Scientist: The target is a YdhG-like domain-containing protein from Hyphomicrobiales, with this sequence: MSQSPDTLIDAIGTASPTNHAIATTLRALVRSAAPMAEETVKYGGLYYAGARPFCGIFAYAAHVTLEFTRGAELDDPAGLLRGGGQYRRHLRFTSPDQIDAAVVSAYVTQAAALA

The starting minibinder is: MSKMEELFKKVMERLEELLEKYKKEGKKELEQAVERIMRFILDLEEVGYQGIKTVEDAEKFFEDVKEDVKEIIGINEEKLKDITDTIKEVENEY

Predicted complex (target, then binder):
Amino acid sequence: MSQSPDTLIDAIGTASPTNHAIATTLRALVRSAAPMAEETVKYGGLYYAGARPFCGIFAYAAHVTLEFTRGAELDDPAGLLRGGGQYRRHLRFTSPDQIDAAVVSAYVTQAAALA
Amino acid sequence: MSKMEELFKKVMERLEELLEKYKKEGKKELEQAVERIMRFILDLEEVGYQGIKTVEDAEKFFEDVKEDVKEIIGINEEKLKDITDTIKEVENEY
């Protein structure tokens, strides 16, 4: 069965209420910071694109990532970006309390502007 | 289509087969590993395979992706063997 964004979010919640809280909070922040972005389900997560893809939300067993396709180009004053690849970086969350809305929104705004 | 573009498209086809297999077997960690590798390939496709001229370049790319997948999922290299062997089989054709 193909998944919609809402169906994917519901499945995350069935597996982990904590991951659900993280994913729904991040989803709201991405949609607020990049309201014109297309939201789809790709490769197991929420996938956001303007003219091209710029970020996604992916739930693993005990954490959720917000991933940026051009993460290496983002200004990272808070030092929160992880990842050793050439391009992709991510923020990692294990509880909703770790989400600073202003900080996350700033990363998303930068990423969307690069797209 | 360049030889390296053909290589990556063939890898993607083989990964789609593995994804379906792991979904049917209920092997969620391996499913997620394949999905993440696919995302890295799509990132590379977006930039026209910049920096990938030879099979050795492709091998380096996949080695880096393997290390990323091990870290983000918390899976060891032995559990990834079927995936990495599949990629190596394609690389050996080019």
């Amino acid at each position: 069965m193909s998944q919609s964004p809402d169906t994917l979010i519901d499945a995350i919640g069935t597996a982990s209420p904590t991951n659900h809280a993280i994913a729904t909070t991040l989803r709201a922040l991405v949609r607020s910071a990049a309201p014109m972005a297309e939201e789809t389900v790709k490769y197991g997560g929420l996938y956001y694109a303007g003219a091209r893809p710029f970020c996604g939300i992916f739930a693993y067993a005990a954490h959720v990532t917000l991933e940026f396709t051009r993460g290496a180009e983002l200004d990272d004053p808070a030092g929160l970006l992880r990842g050793g690849g050439q391009y992709r970086r991510h923020l990692r969350f294990t509880s909703p309390d770790q989400i600073d809305a202003a900080v996350v929104s700033a990363y998303v705004t930068q990423a969307a502007a690069l797209a | 289509m360049s030889k390296m573009e053909e290589l990556f498209k063939k890898v993607m086809e083989r990964l789609e087969e593995l994804l379906e297999k792991y979904k049917k077997e209920g092997k969620k960690e391996l499913e997620q590993a394949v999905e993440r590798i696919m995302r890295f390939i799509l990132d590379l496709e977006e930039v026209g395979y910049q920096g990938i001229k030879t099979v050795e370049d492709a091998e380096k790319f996949f080695e880096d992706v393997k290390e990323d997948v091990k870290e983000i999922i918390g899976i060891n290299e032995e559990k990834l063997k079927d995936i990495t062997d599949t990629i190596k089989e394609v690389e050996n054709e080019y």

Colleague: All structures and binding effects here are computed, and none has been checked by experiment.

Scientist: What happens with phenylalanine in place of the binder's Glu35 and histidine in place of Met38?

Colleague: The design underperforms in silico. Both positions on the binder's second helix still touch target Tyr43, and Phe35 also reaches target Gly44. These contacts leave the decline unexplained.

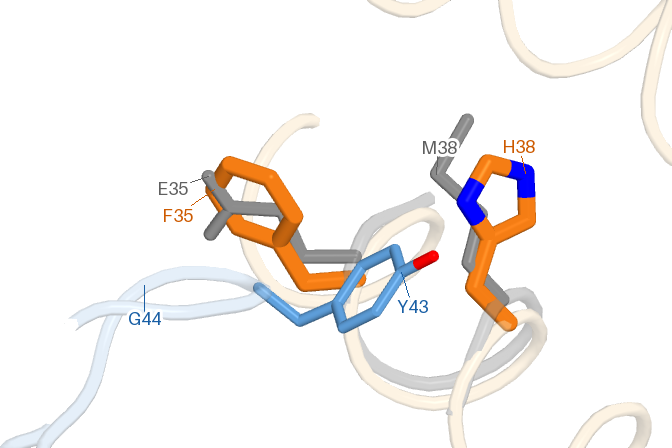
Phe35 and His38 by target Tyr43 and Gly44, with old side chains gray, new ones orange and target residues blue. These views use one predicted model apiece and draw its polar contacts as dashes; some don't hold up in repeat predictions, and the text doesn't count them.

Scientist: What about methionine in place of Leu42 and asparagine in place of Asp43?

Colleague: That is predicted to destabilize the complex greatly. Met42 keeps leucine's contact with target Tyr43, but uncharged Asn43 rests against target Thr69 and loses the salt bridge to target Arg88. The missing charge is a plausible cause.

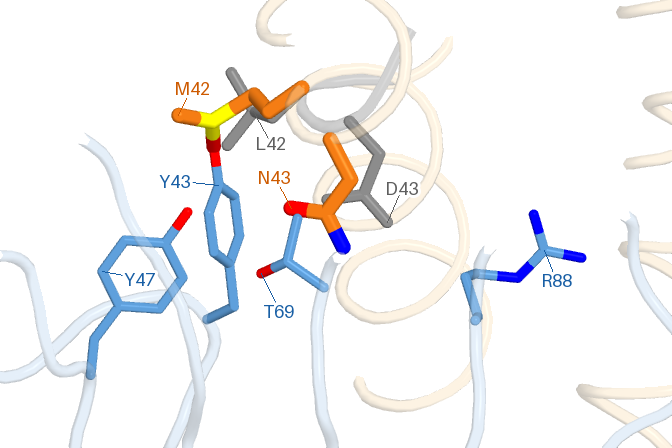
Met42 and Asn43 with target Tyr43, Thr69 and Arg88.

Scientist: And aspartate in place of Glu35, with tyrosine in place of Ile72?

Colleague: This is expected to be a much weaker binder. Asp35 stays against target Tyr43. On the third helix, Tyr72 keeps isoleucine's contacts with target Tyr60, His63 and His90 and adds hydrogen bonds to target Tyr60 and Thr65. However, binder Arg39 loses its hydrogen bond to the backbone of target Tyr43.

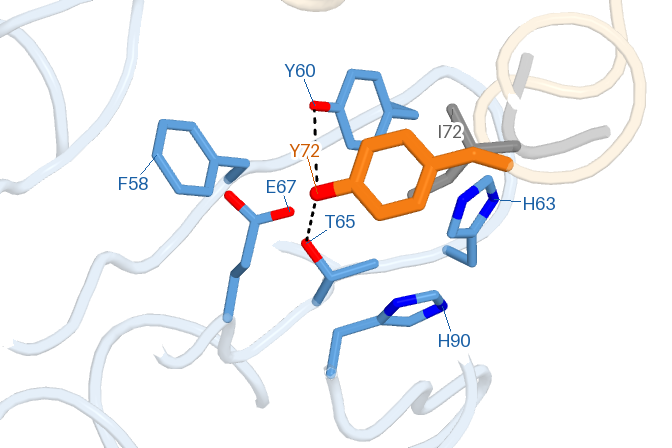
Tyr72 among target Tyr60, His63, Thr65 and His90.

Scientist: Suppose aspartate in place of Glu35 comes with proline in place of Ile72.

Colleague: The pair is predicted to be neutral, so the starting design stays. Pro72 leaves target His90 but retains target Tyr60 and the backbone hydrogen bond to target His63. Since Asp35 appears in both designs, the previous drop points to Tyr72, perhaps too bulky for this site.

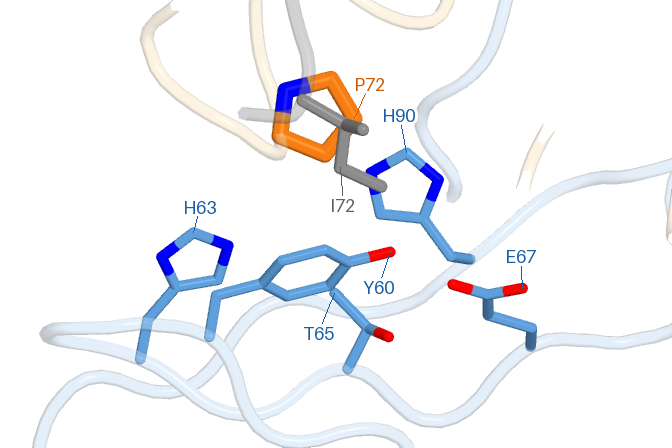
Pro72 near target Tyr60, His63 and His90.

Scientist: How about arginine in place of Glu35 and asparagine in place of Ile72?

Colleague: The design underperforms badly in silico. Arg35 still meets target Tyr43. Asn72 hydrogen-bonds to target His90 but gives up the nonpolar contact with target Tyr60, and binder Arg39 loses its salt bridge to target Glu67. Either loss could matter.

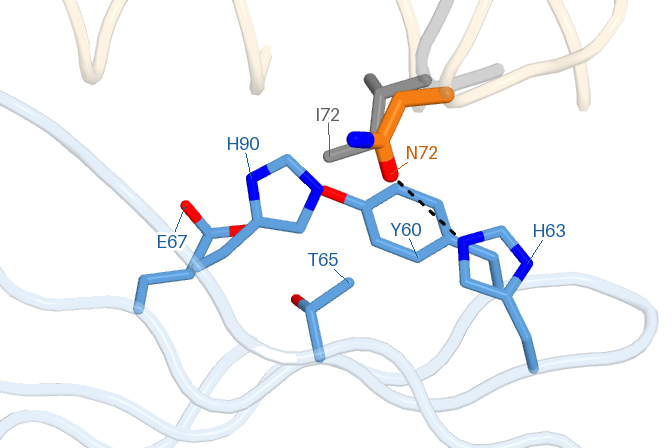
Asn72 near target Tyr60, His63 and His90.

Scientist: What of tyrosine in place of Phe40 and glutamate in place of Asp43?

Colleague: Together they are predicted to be deleterious. Tyr40 still lies against target Arg88, and Glu43 preserves the salt bridge to it. But binder Arg36 now approaches that like-charged arginine, and binder Arg39 loses its bridge to target Glu67. The larger side chains may disturb the arrangement of charges.

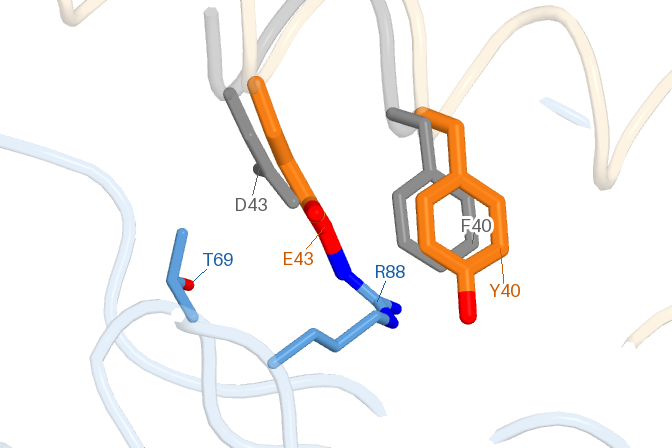
Tyr40 and Glu43 beside target Thr69 and Arg88.

Scientist: And isoleucine in place of Val34, with asparagine in place of Glu35?

Colleague: This outperforms the start by a wide margin in silico and becomes the best design so far. Position 34 has no steady target contact before or after. Asn35 touches target Gly44 as well as Tyr43, and binder Phe40 gains target Gly85. Phe35 also reached Gly44, so that contact is an unconvincing explanation. Ile34 might help within the binder, but neither change can be credited alone.

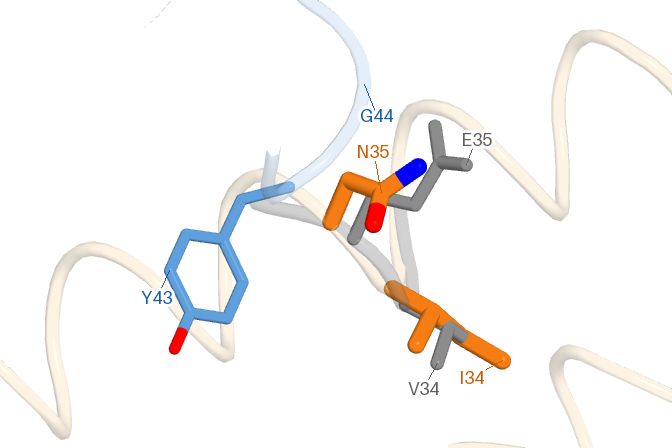
Ile34 and Asn35, with target Tyr43 and Gly44.

Scientist: Building on that, what about alanine in place of Val47 and proline in place of Asp64?

Colleague: These are predicted to stabilize the complex, and both carry forward into the new best design so far. Ala47 keeps valine's contact with target Tyr87, while Pro64 grazes target Gly84, where aspartate had no steady contact. Binder Asp43 gains contact with Tyr87, and binder Asp68 with Gly84, suggesting a closer fit along this target loop.

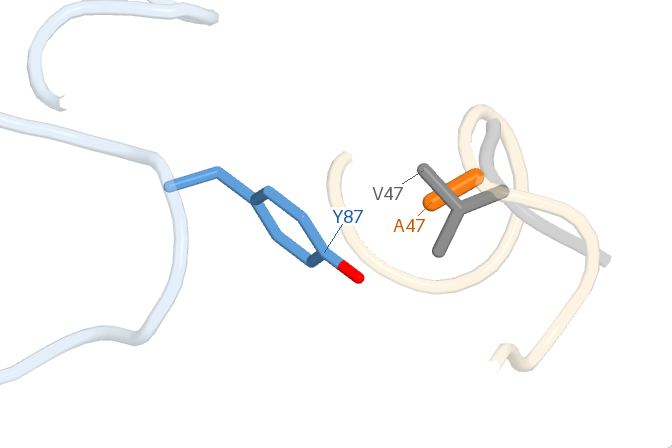
Ala47 beside target Tyr87.

Scientist: How do glutamine in place of Glu46 and glutamate in place of Gln50 fare?

Colleague: Their predicted effect is neutral, and they are not kept. Gln46 trades a salt bridge with target Arg52 for a backbone hydrogen bond and contact with it and target Pro53, which may compensate. Loop position 50 only brushes target Tyr87 either way.

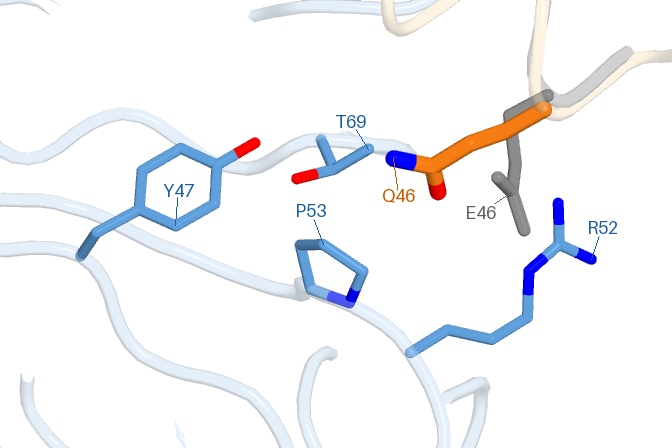
Gln46 near target Arg52 and Pro53.

Scientist: What about leucine in place of Tyr49 and leucine in place of Ile72?

Colleague: The design performs about as well in silico as the best design so far, which stays. Position 49 remains without a steady target contact. Leu72 loses target Thr65 but keeps Tyr60, His63 and His90, so a similar nonpolar side chain seems acceptable.

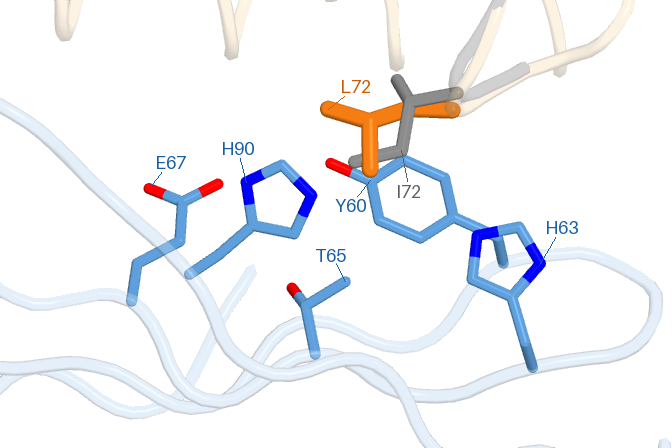
Leu72 among target Tyr60, His63, Thr65 and His90.

Scientist: And tyrosine in place of Arg36, with serine in place of Leu42?

Colleague: A weaker binder is expected. In the best design so far, Arg36 forms a salt bridge with target Glu67 and a hydrogen bond with target His90, whereas uncharged Tyr36 merely leans on Glu67. Ser42 still touches target Tyr43, though it offers less nonpolar surface. Both changes could contribute.

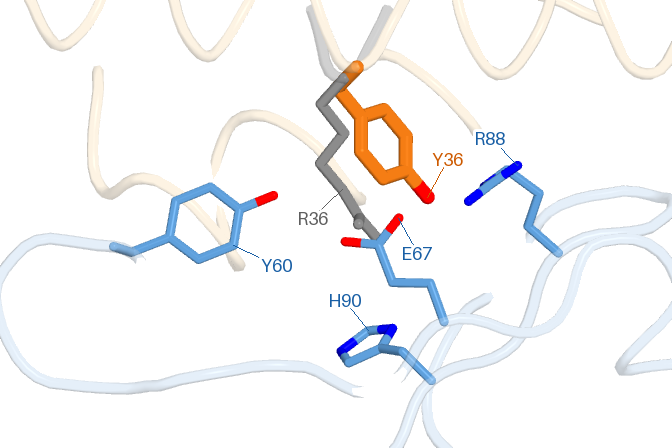
Tyr36 near target Glu67, Arg88 and His90.

Scientist: What follows from arginine in place of Gln32 and asparagine in place of Asp43?

Colleague: They are predicted to be strongly deleterious. Gln32 lay against target Tyr60 and hydrogen-bonded to the backbone of target Ala59, but Arg32 finds no steady partner. Asn43 leaves target Tyr87 and Arg88 and hydrogen-bonds to target Tyr60, suggesting that the binder shifts without these anchors.

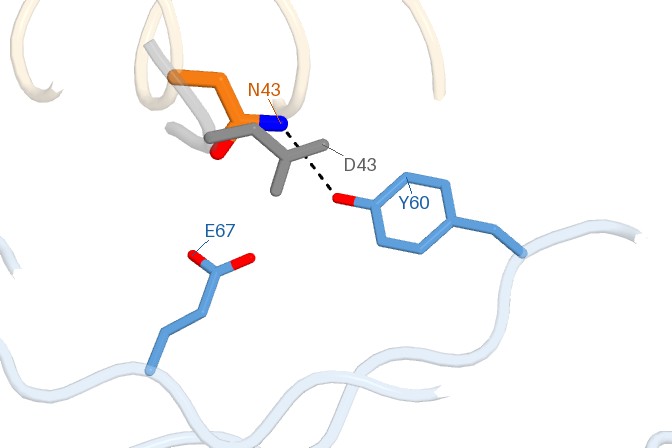
Asn43 with target Tyr60 and Glu67, the old binder overlaid on the new pose.

Scientist: What about tyrosine in place of Gln32 and tyrosine in place of Asp43?

Colleague: In silico, this underperforms by a large margin. Tyr32 contacts target Tyr60 and Ala61 but lacks the hydrogen bond to target Ala59. The binder's new Tyr43 touches target Thr69 and Arg88 without a salt bridge. Aromatic contact apparently cannot replace those polar interactions.

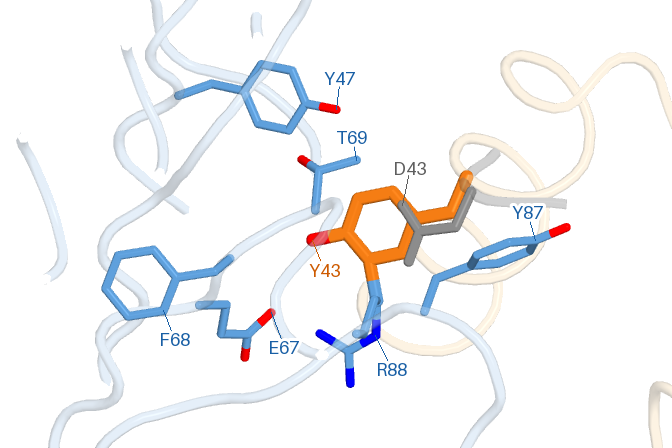
Binder Tyr43 near target Thr69, Tyr87 and Arg88.

Scientist: Consider isoleucine in place of Gln32 and methionine in place of Arg39.

Colleague: The changes are predicted to destabilize the complex severely. Ile32 loses the bond to target Ala59 and hardly reaches target Tyr60. Met39 preserves arginine's contacts with target Tyr43, Phe58 and Arg88, but not its salt bridge to Glu67 or its hydrogen bonds to Tyr60 and the Tyr43 backbone. Those losses probably outweigh any relief of repulsion from Arg88.

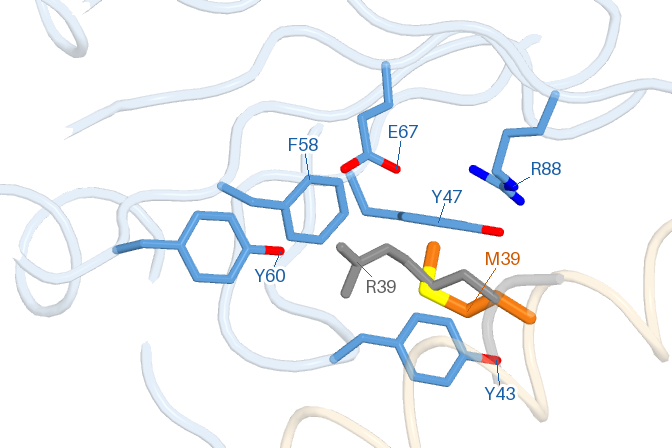
Met39 among target Tyr43, Phe58, Tyr60, Glu67 and Arg88.

Scientist: And lysine in place of Leu42, with leucine in place of Ile73?

Colleague: This pair is predicted to be neutral and is not adopted. Lys42 still rests on target Tyr43, perhaps because its long carbon chain can stand in for leucine, and Leu73 maintains contact with target Tyr60. Binder Ile72 loses its backbone bond to target His63 at no evident net cost.

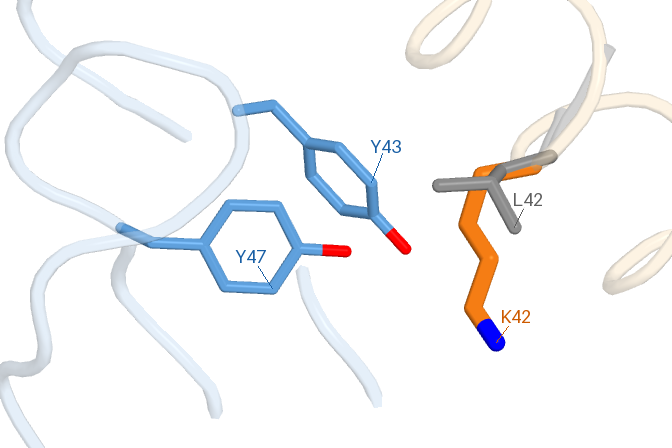
Lys42 beside target Tyr43 and Tyr47.

Scientist: How about methionine in place of Phe40 and arginine in place of Asp68?

Colleague: The result is expected to be a far weaker binder. Met40 loses phenylalanine's contacts with target Gly85 and Arg88. Asp68 hydrogen-bonded to the backbone of target Gly84, which Arg68 only skims. Both changes seem to loosen the hold on this glycine-rich loop.

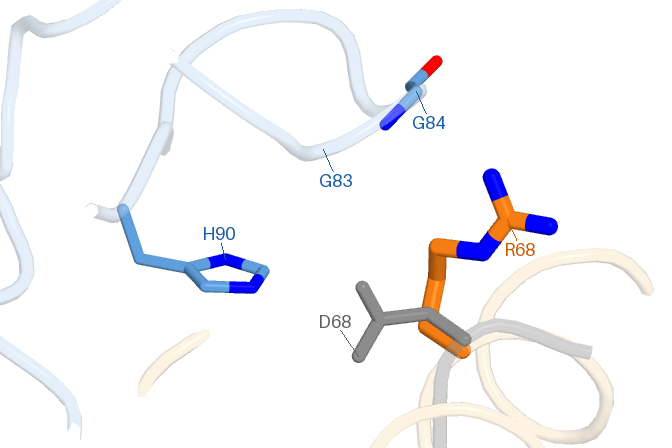
Arg68 near target Gly83, Gly84 and His90.

Scientist: What happens with tryptophan in place of Arg36 and methionine in place of Asp43?

Colleague: The predicted effect is highly deleterious. Trp36 lies against target Arg88 and makes a backbone hydrogen bond with it, while Met43 touches target Thr69, Arg70 and Tyr87. The old residues' salt bridges to target Glu67 and Arg88 are gone, which likely matters more than the new contacts.

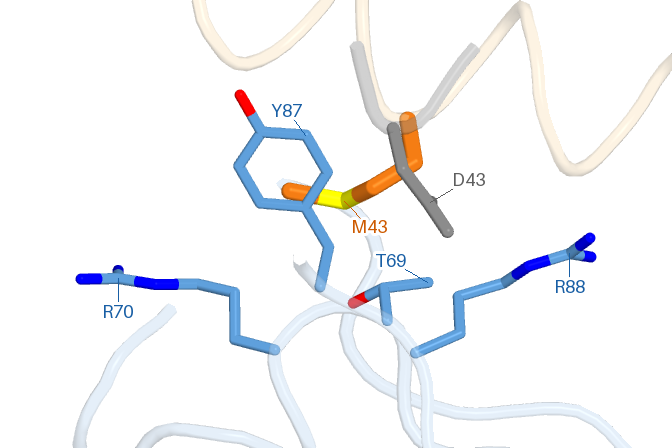
Met43 among target Thr69, Arg70, Tyr87 and Arg88.

Scientist: And phenylalanine in place of Leu44, with phenylalanine in place of Ile73?

Colleague: That design underperforms sharply in silico. Phe44, like leucine, makes only glancing contact around target Tyr87. Phe73 stays against target Tyr60, but neighboring binder Ile72 loses target His63 and His90. The rings may crowd their surroundings, though the contacts do not settle the cause.

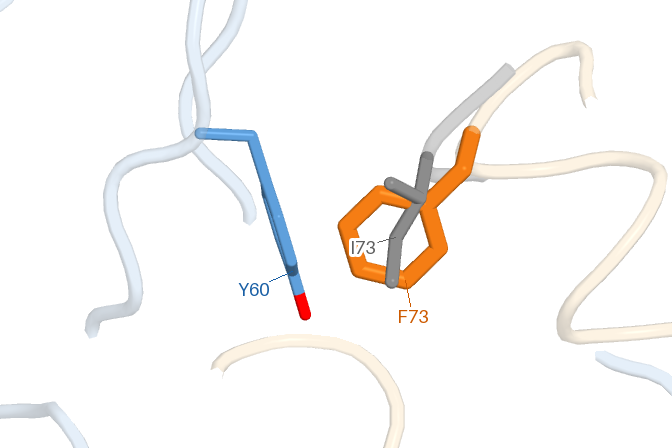
Phe73 beside target Tyr60.

Scientist: What about isoleucine in place of Leu44 and glutamine in place of Asp68?

Colleague: They are predicted to destabilize the complex. Ile44 still just brushes target Tyr87, and Gln68 keeps the bond to target Gly84 while also touching Gly83. Binder Phe40 loses target Gly85 and Arg88, but that also happened in the neutral Leu72 design, so the cause is unclear.

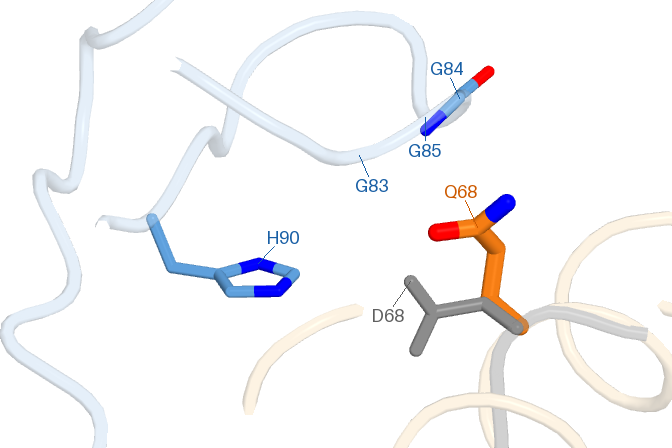
Gln68 near target Gly83, Gly84 and Gly85.

Scientist: Which design is best overall?

Colleague: The one carrying Ile34, Asn35, Ala47 and Pro64. It is expected to be a much stronger binder than the start, and its modeled interface is confident. Its sequence is: MSKMEELFKKVMERLEELLEKYKKEGKKELEQAINRIMRFILDLEEAGYQGIKTVEDAEKFFEPVKEDVKEIIGINEEKLKDITDTIKEVENEY

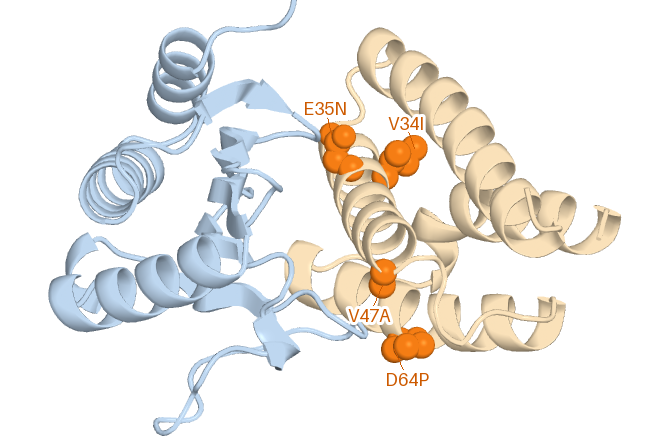
The final complex, with the target pale blue, the binder pale orange and changed side chains as orange spheres.

Scientist: What does this target want from a binder?

Colleague: The predictions favor a charged and polar network on the second helix: binder Arg36 and Arg39 paired with target Glu67, Asp43 with target Arg88, and Gln32 bonded to the backbone of target Ala59. Every design replacing one of these fares worse, even with glutamate at 43, although each includes another change.

Around that network, the models favor binder Phe40 and Asp68 against the target's glycine-rich loop, and moderately sized nonpolar residues at binder positions 72 and 73 against target Tyr60. Binder positions 35, 38 and 42 cover target Tyr43, with a long side chain seemingly sufficient at 42. Ile34 with Asn35, and Ala47 with Pro64, are predicted to be beneficial as pairs.

The predictions argue against trading the network's salt bridges and hydrogen bonds for nonpolar contact, against aromatic rings at binder positions 72 and 73, and against designs that lose the contact between position 72 and target Tyr60.